Interviewer: The target is a DUF2958 domain-containing protein from Microbacterium, with this sequence: MDHPLRTHRLIPADIELPALGSTEEVPAPDKVIHLRFFSTSGSAYWLLAEYDPETGLAFGFAEVVPGCGEWGCFSVAELSDLFVRRPFPVWIERDFFVTPKPFRCVTR

The starting binder is this nanobody: QVQLQESGGGLVQAGGSLRLSCAVSGITVSRASVYWYRQAPGKQRELVAIIYPLDITNYADSAKGRFTISRDNTKNTVYLQMDNLKPEDTAVYYCNAKIDDVQYWGQGTQVTVSS

Folding the sequences together gives this model.
């Protein structure tokens, strides 16, 4: 853990996650969301459905700009390294209240 | 060497309030993420509230608007203020602190809410 303020990994060490591409035949509302990440300032969030631990890439739903959420790939490695110092610290955290559930059931 | 000790539990009537304390020694609480969990008899332990570094907080849906997690860095202590308590809040409450991907647990404090 090299992050100046985050106390844990964004991807838990012992978690089993679907591989990239493994839910391609599952309709988006039915894809299971396993993890949620959020910015400590503002409203940006990322919902993870699939993950590749070798590349650090995930597939899921991200809403960085309000109202502009979309499915796609995002880098958990880049989220893990994100740290904005000014005007005050901003980083990405894991939402510990998310348990695996279909996308249609996730509170955004 | 690291110790977390909960206190402030007890018996309270529905609609009442309690403040739980988690006194921490061996680590600096301002550098940790601190969690309150609860476990009712026969149920799985559930997360109630989190305070991250720089006092970023989040809550379970069942706790939103009623519970407030806070930290006093000068006392190295985390609090859970519980208002408008309901019988469903009856449980043993545990604090958990995580720093550098290592976690530490307290022994728990009993909260009992009578109707």
């Amino acid at each position: 853990m090299d992050h100046p303020l985050r106390t844990h990994r964004l991807i838990p060490a012992d978690i089993e996650l679907p591989a990239l591409g493994s839910t391609e035949e599952v309709p988006a509302p039915d894809k299971v969301i396993h993890l949620r990440f959020f910015s400590t300032s503002g409203s940006a969030y990322w919902l993870l459905a699939e993950y590749d631990p070798e590349t650090g890439l995930a597939f899921g739903f991200a809403e960085v700009v309000p109202g502009c959420g979309e499915w796609g790939c995002f880098s958990v490695a880049e989220l893990s390294d994100l740290f904005v110092r000014r005007p005050f610290p901003v980083w990405i955290e894991r939402d510990f209240f998310v348990t695996p559930k279909p996308f249609r059931c996730v509170t955004r | 060497q690291v110790q977390l000790q909960e206190s402030g539990g007890g018996l309270v009537q529905a609609g009442g309030s309690l403040r739980l304390s988690c006194a921490v020694s061996g680590i600096t609480v301002s550098r940790a993420s601190v969690y309150w969990y609860r476990q009712a008899p026969g149920k799985q332990r559930e997360l109630v509230a989190i305070i991250y570094p720089l006092d970023i907080t989040n809550y379970a849906d069942s706790a939103k608007g009623r519970f407030t997690i806070s930290r006093d860095n000068t006392k190295n202590t985390v609090y859970l203020q519980m208002d408008n308590l309901k019988p469903e809040d009856t449980a043993v409450y545990y604090c958990n602190a995580k720093i550098d991907d290592v976690q530490y647990w307290g022994q728990g404090t009993q909260v009992t809410v009578s109707s």

Designer: All structures and effects on binding discussed here are computed predictions, not measurements.

Interviewer: Numbering sequentially along each chain, what does I56A in the binder's CDR2 do?

Designer: Predicted affinity is lower than for the starting design, which remains our reference. Binder Ile56 rests against target Thr40 and Trp91, and alanine is probably too short to cover them, though the variant has no reliable pose.

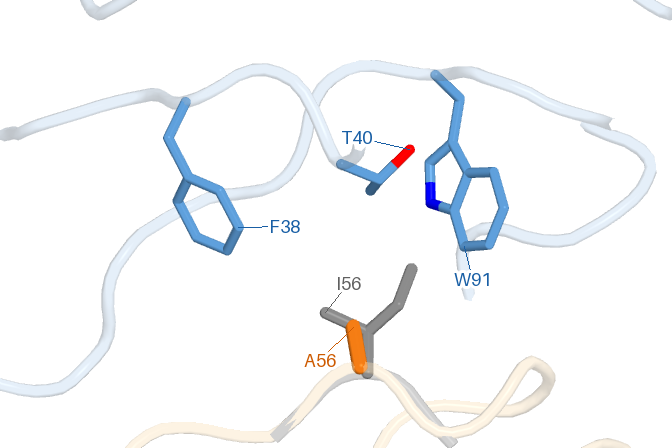
I56A overlaid on the reference pose, with the old side chain gray, the new one orange, and target Phe38, Thr40 and Trp91 blue. The close-ups each come from a single predicted structure, whose polar contacts are dashed; the description keeps to bonds found in a majority of the models.

Interviewer: What about K98R with D101N, both in CDR3?

Designer: Predicted affinity is far lower. Binder Asp101 forms a salt bridge with target Arg9, which neutral asparagine cannot keep. Binder Lys98 sits near the positive target Arg94, and arginine preserves that like charge. Either substitution could be responsible, and the new contacts are uncertain.

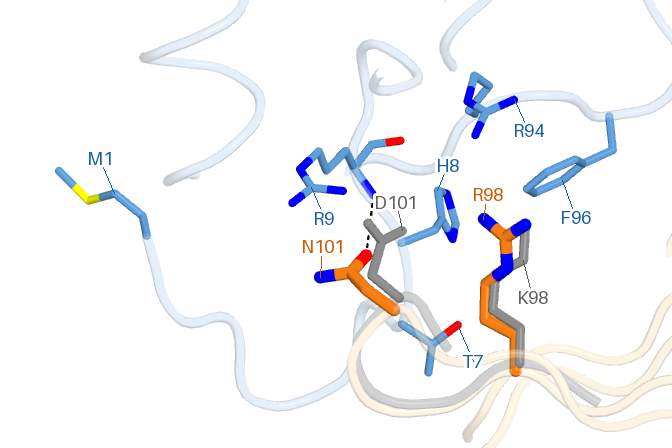
K98R and D101N with target Thr7, His8, Arg9, Arg94 and Phe96.

Interviewer: And P53Y in CDR2 with D100S in CDR3?

Designer: This pair has much lower predicted affinity and no dependable pose. Binder Pro53 nestles against target Leu5 and Thr7, while binder Asp100 only grazes Thr7. Tyrosine may crowd the site or reshape the loop, but its effect isn't isolated.

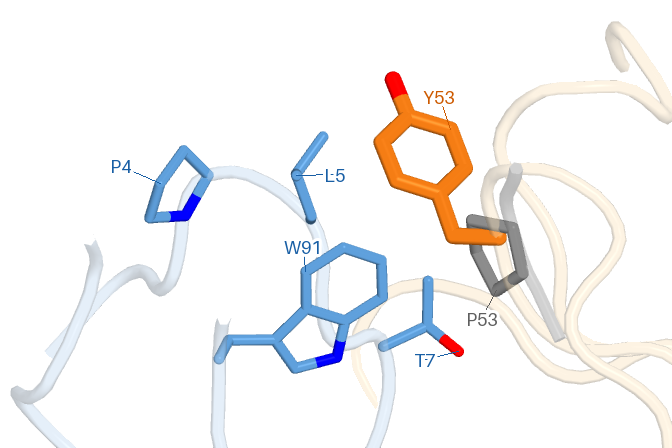
P53Y with target Pro4, Leu5, Thr7 and Trp91.

Interviewer: How does S33D in CDR1 fare alongside D100T?

Designer: Predicted affinity is far lower. Binder Ser33 hydrogen-bonds to target Thr7, and aspartate swaps its hydroxyl for a charged group that normally cannot donate such a bond. Losing binder Asp100 could also matter, and the variant can't be placed well enough to tell.

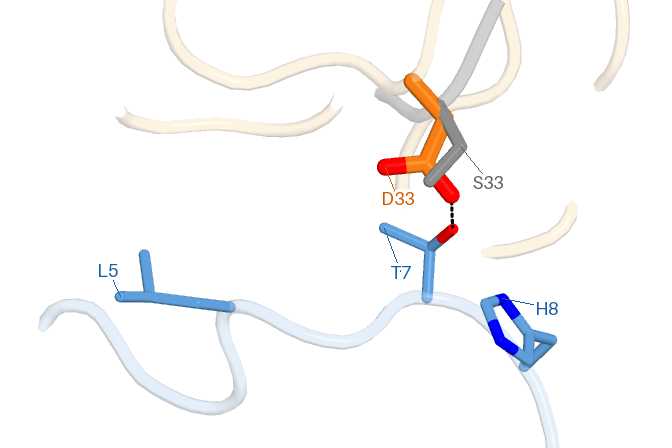
S33D with target Leu5, Thr7 and His8.

Interviewer: What happens with I50E in CDR2?

Designer: It lowers predicted affinity. Binder Ile50 lies against target Phe96 and Phe97. The new pose is unclear, but burying a carboxylate beside those rings would probably cost it favorable interactions with water.

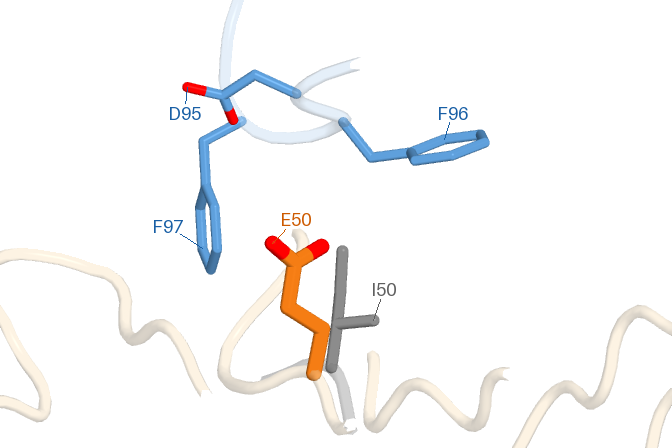
I50E with target Asp95, Phe96 and Phe97.

Interviewer: Take Y52G and N58F, in the same loop.

Designer: Predicted affinity comes out far lower, with no trustworthy placement. Binder Tyr52 touches target His8, Phe38, Glu93 and Phe96, and hydrogen-bonds to the backbone of target Arg94. Glycine removes that whole side chain, a plausible cause. Binder Asn58 leans on target Phe97, however, and a bulkier ring there may also fit poorly.

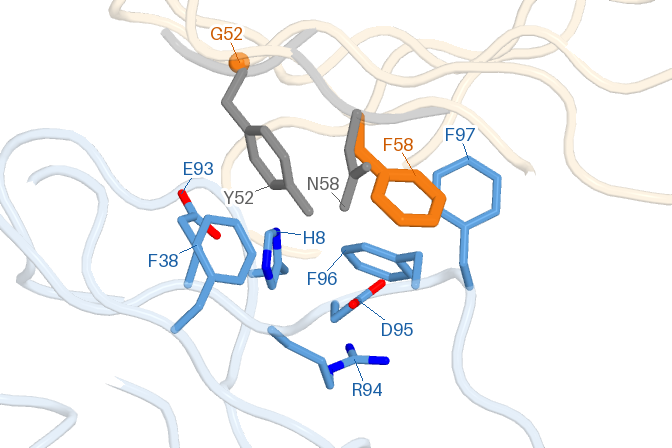
Y52G and N58F overlaid on the reference pose, with target His8, Phe38 and Glu93 through Phe97.

Interviewer: What about Y59M in CDR2 with Q103S in CDR3?

Designer: Predicted affinity is higher, and this variant becomes the reference. Binder residue 59 only brushes target Phe97, whether tyrosine or methionine, and binder residue 103 has no consistent target contact before or after. The contacts don't explain the gain or show which substitution supplies it.

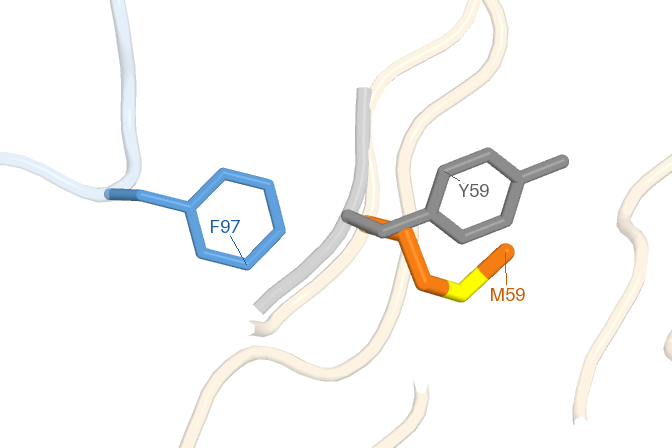
Y59M with target Phe97.

Interviewer: On that reference, what do R31N in CDR1 and I56E do?

Designer: They give much lower predicted affinity and an uncertain pose. Binder Arg31 skims target Pro4 and Thr7, while binder Ile56 covers target Thr40 and Trp91. Together with the alanine result, this suggests that position 56 needs nonpolar bulk, although R31N may share the blame.

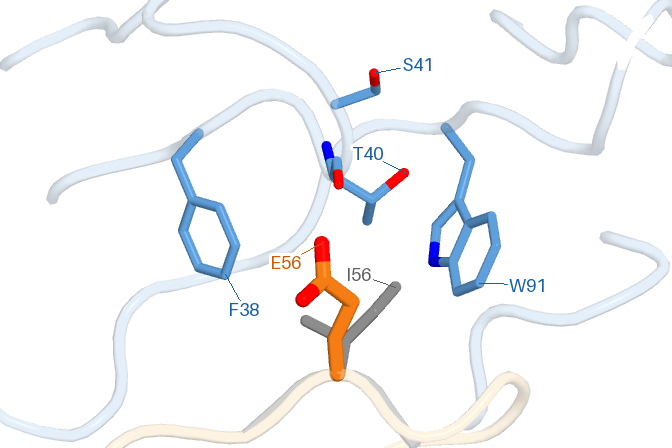
I56E overlaid on the reference pose, with target Phe38, Thr40, Ser41 and Trp91.

Interviewer: And I50Y?

Designer: It has higher predicted affinity and joins the reference. Where isoleucine touches target Phe96 and Phe97, binder Tyr50 keeps Phe97 and hydrogen-bonds to target Asp95. Nearby, binder Ile56 gains contact with target Phe38, while binder Tyr52 loses target Phe96. Tyrosine seems to suit this mixed surface by offering a ring for packing and a hydroxyl for the aspartate, which glutamate would tend to repel.

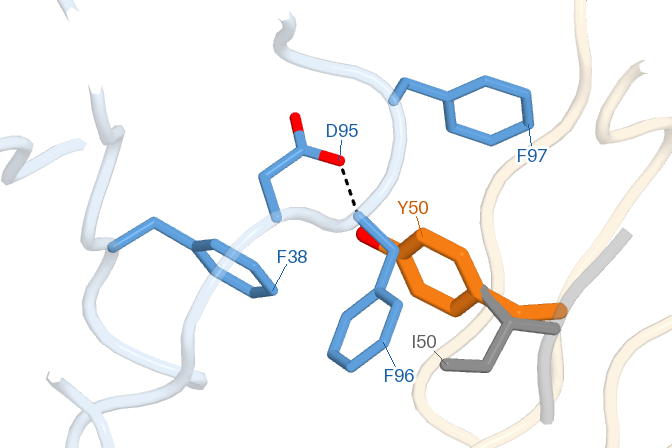
I50Y with target Phe38, Asp95, Phe96 and Phe97.

Interviewer: How about P53I with K98E?

Designer: Predicted affinity is far lower. In the current reference, binder Pro53 touches target Leu5, and binder Lys98 lies against target Phe96 while its backbone hydrogen-bonds to target Thr7. Losing proline's rigidity or putting a negative charge by the ring might hurt, but there is no reliable pose to check.

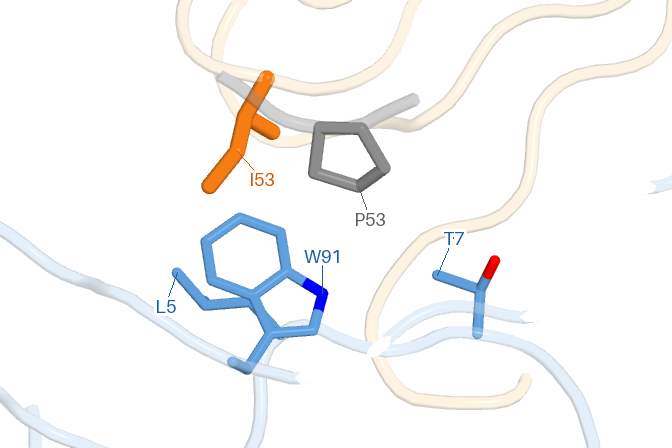
P53I with target Leu5, Thr7 and Trp91.

Interviewer: What comes of Y50F with N58G?

Designer: Much lower predicted affinity, and an unresolved binding arrangement. Phenylalanine lacks the hydroxyl that binder Tyr50 offers target Asp95. Glycine removes the side chain that binder Asn58 sets against target Phe97, and may loosen the backbone. Both losses could contribute.

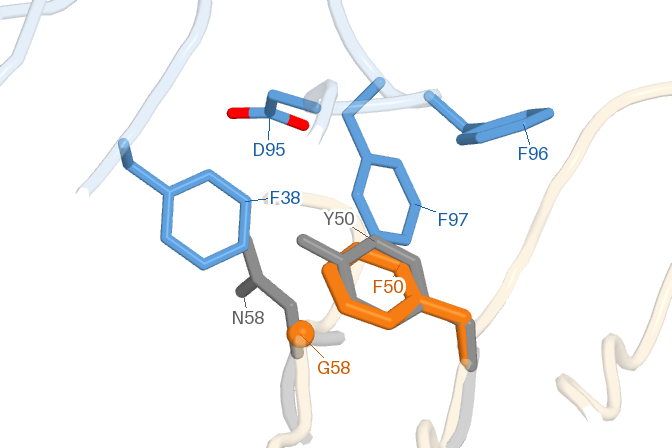
Y50F and N58G with target Phe38, Asp95, Phe96 and Phe97.

Interviewer: What does S33N do?

Designer: Predicted affinity is far lower. Binder Ser33 both touches and hydrogen-bonds to target Thr7. Asparagine can form hydrogen bonds too, but may be too large for the same arrangement in these surroundings. Its own contacts can't be assigned with confidence.

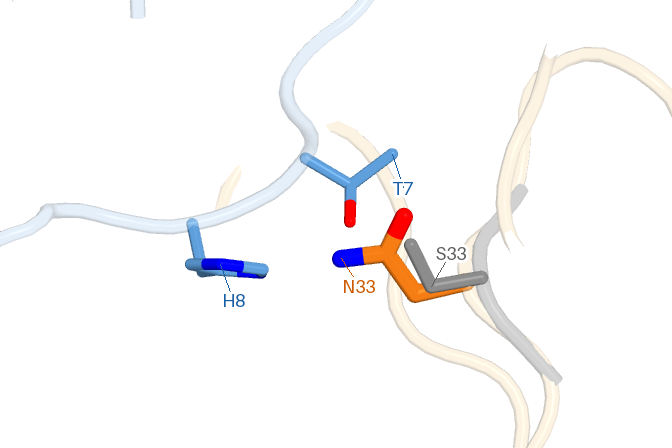
S33N overlaid on the reference pose, with target Thr7 and His8.

Interviewer: And M59V?

Designer: Predicted affinity is about the same, so the reference keeps Met59. Both side chains scarcely reach target Phe97, which may explain why the exchange matters little.

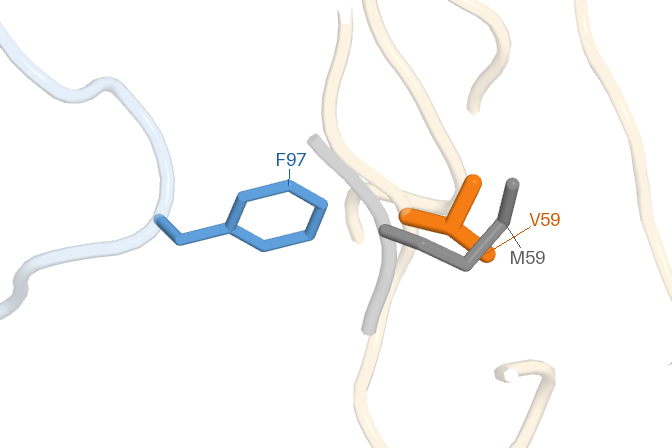
M59V with target Phe97.

Interviewer: Suppose M59V comes with A32S in CDR1.

Designer: Predicted affinity is again essentially unchanged, and neither is kept. Binder residue 32 only grazes target Thr7 as alanine or serine, so the added hydroxyl apparently finds no useful partner. Binder Val59 stays at the margin of target Phe97.

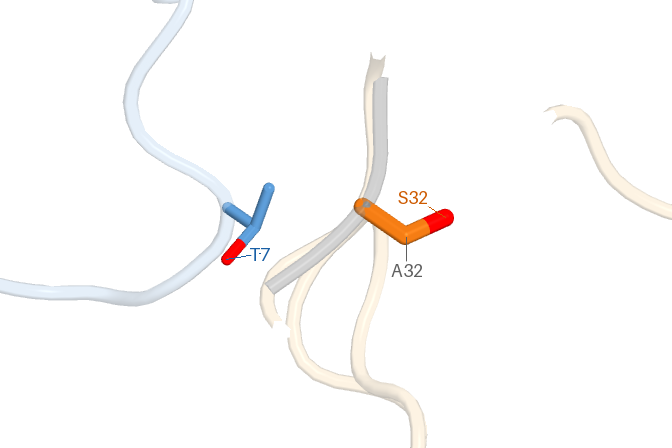
A32S with target Thr7.

Interviewer: How do Y50T and Y52F fare together?

Designer: They leave predicted affinity far lower and the pose in doubt. Threonine is probably too short to span target Asp95 and Phe97 as binder Tyr50 does. Phenylalanine keeps the ring of binder Tyr52, which meets target His8, Phe38 and Glu93, but has no hydroxyl for the backbone of target Arg94. The two effects can't be separated.

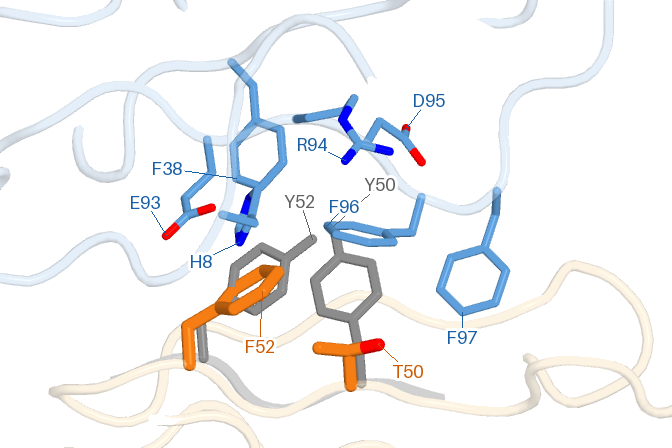
Y50T and Y52F with target His8, Phe38 and Glu93 through Phe97.

Interviewer: What about R31I?

Designer: Predicted affinity is lower. Binder Arg31 makes glancing contact with target Pro4 and Thr7, and isoleucine retains only the touch on Thr7. Meanwhile, binder Lys98 gains contact with target His8. These small shifts don't account for the decline.

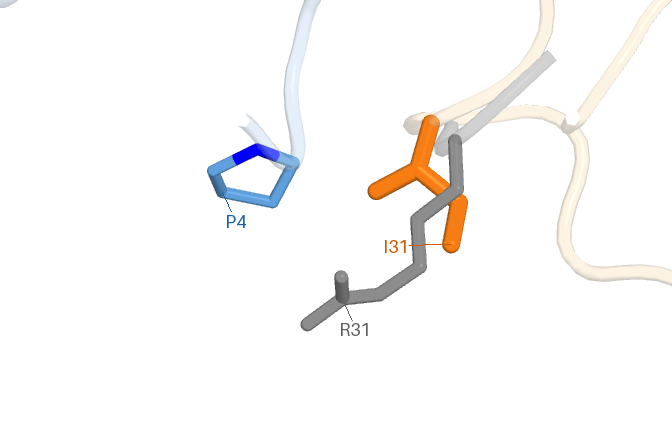
R31I with target Pro4.

Interviewer: And S33N together with K98L?

Designer: Predicted affinity is far higher, and both enter the reference. Binder Asn33 hydrogen-bonds to target Glu93, replacing serine's bond to target Thr7. Binder Leu98 settles against target His8, replacing lysine's contacts with target Thr7 and Phe96.

The neighbors rearrange too. Target Thr7 now meets binder Ile99 and hydrogen-bonds to the backbone of binder Asp100. Binder Pro53 trades target Leu5 for Trp91, and binder Tyr52 loses target His8. Since S33N alone gives far lower predicted affinity, leucine makes the difference in that background, perhaps by letting the target's loop sit differently and accommodate asparagine. Without a variant carrying only K98L, we can't say whether Asn33 adds to the gain.

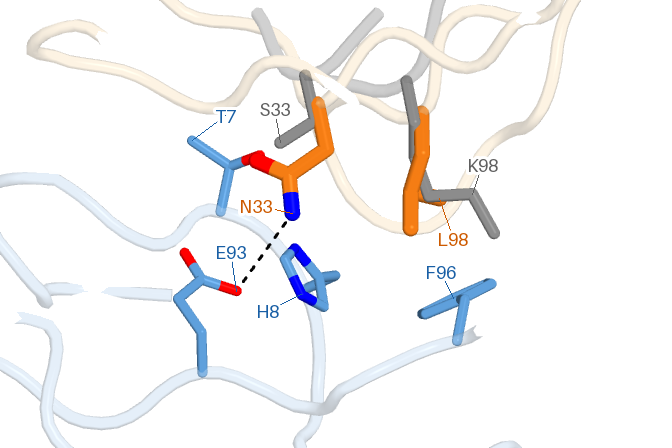
S33N and K98L with target Thr7, His8, Glu93 and Phe96.

Interviewer: From there, what does N58H do?

Designer: It makes predicted affinity much lower. Histidine still touches target Phe97, but binder Tyr50 loses its hydrogen bond to target Asp95, binder Tyr52 loses target Phe38, and binder Pro53 loses target Trp91. Binder Leu98 does gain target Phe96. The larger side chain may keep its local contact while pushing the rest of CDR2 out of place.

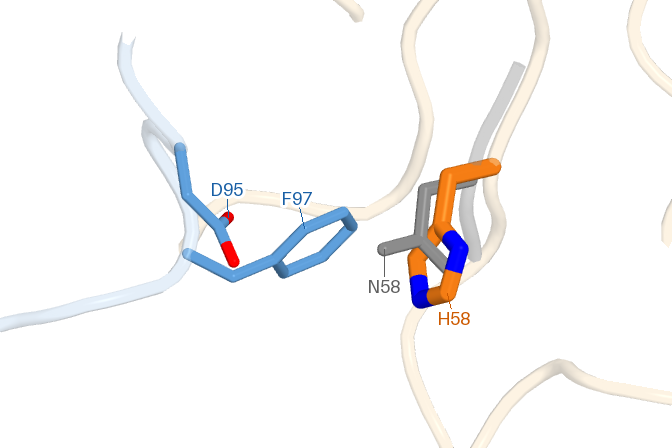
N58H with target Asp95 and Phe97.

Interviewer: Which design is best overall?

Designer: The one carrying S33N, I50Y, Y59M, K98L and Q103S. Its predicted affinity is far higher than the starting design's, and its interface is modelled with confidence. Its sequence is: QVQLQESGGGLVQAGGSLRLSCAVSGITVSRANVYWYRQAPGKQRELVAYIYPLDITNMADSAKGRFTISRDNTKNTVYLQMDNLKPEDTAVYYCNALIDDVSYWGQGTQVTVSS

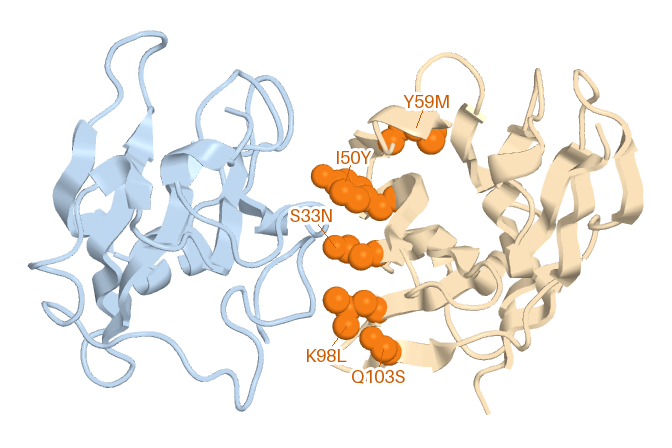
The whole final complex, with the target pale blue, the binder pale orange, and side chains that differ from the start as orange spheres.

Interviewer: What does this target want from a binder?

Designer: The predictions favor nonpolar cover for its aromatic residues, combined with well-placed hydrogen bonds along its Glu93 to Asp95 strand. In the binder, that means tyrosine at 50 for target Asp95 and Phe97, tyrosine at 52 for target Phe38, Glu93 and the Arg94 backbone, and a sizeable hydrophobic residue such as isoleucine at 56. Binder Pro53 and Leu54 help it cover target Trp91, while binder Tyr35, Leu47, Asn58 and Ala60 line the target's Phe96 and Phe97 patch.

At the target's Thr7 to Arg9 loop, they favor binder Leu98 against His8, with binder Asp101 keeping its salt bridge to Arg9. Binder Asn33, bonded to target Glu93, is favored only in company with Leu98.

They argue against glutamate at binder position 50, alanine at 56, histidine at 58 and isoleucine at 31. Replacing binder Tyr52, Pro53, Asp100 or Asp101 also looks risky, although that evidence comes entirely from paired substitutions.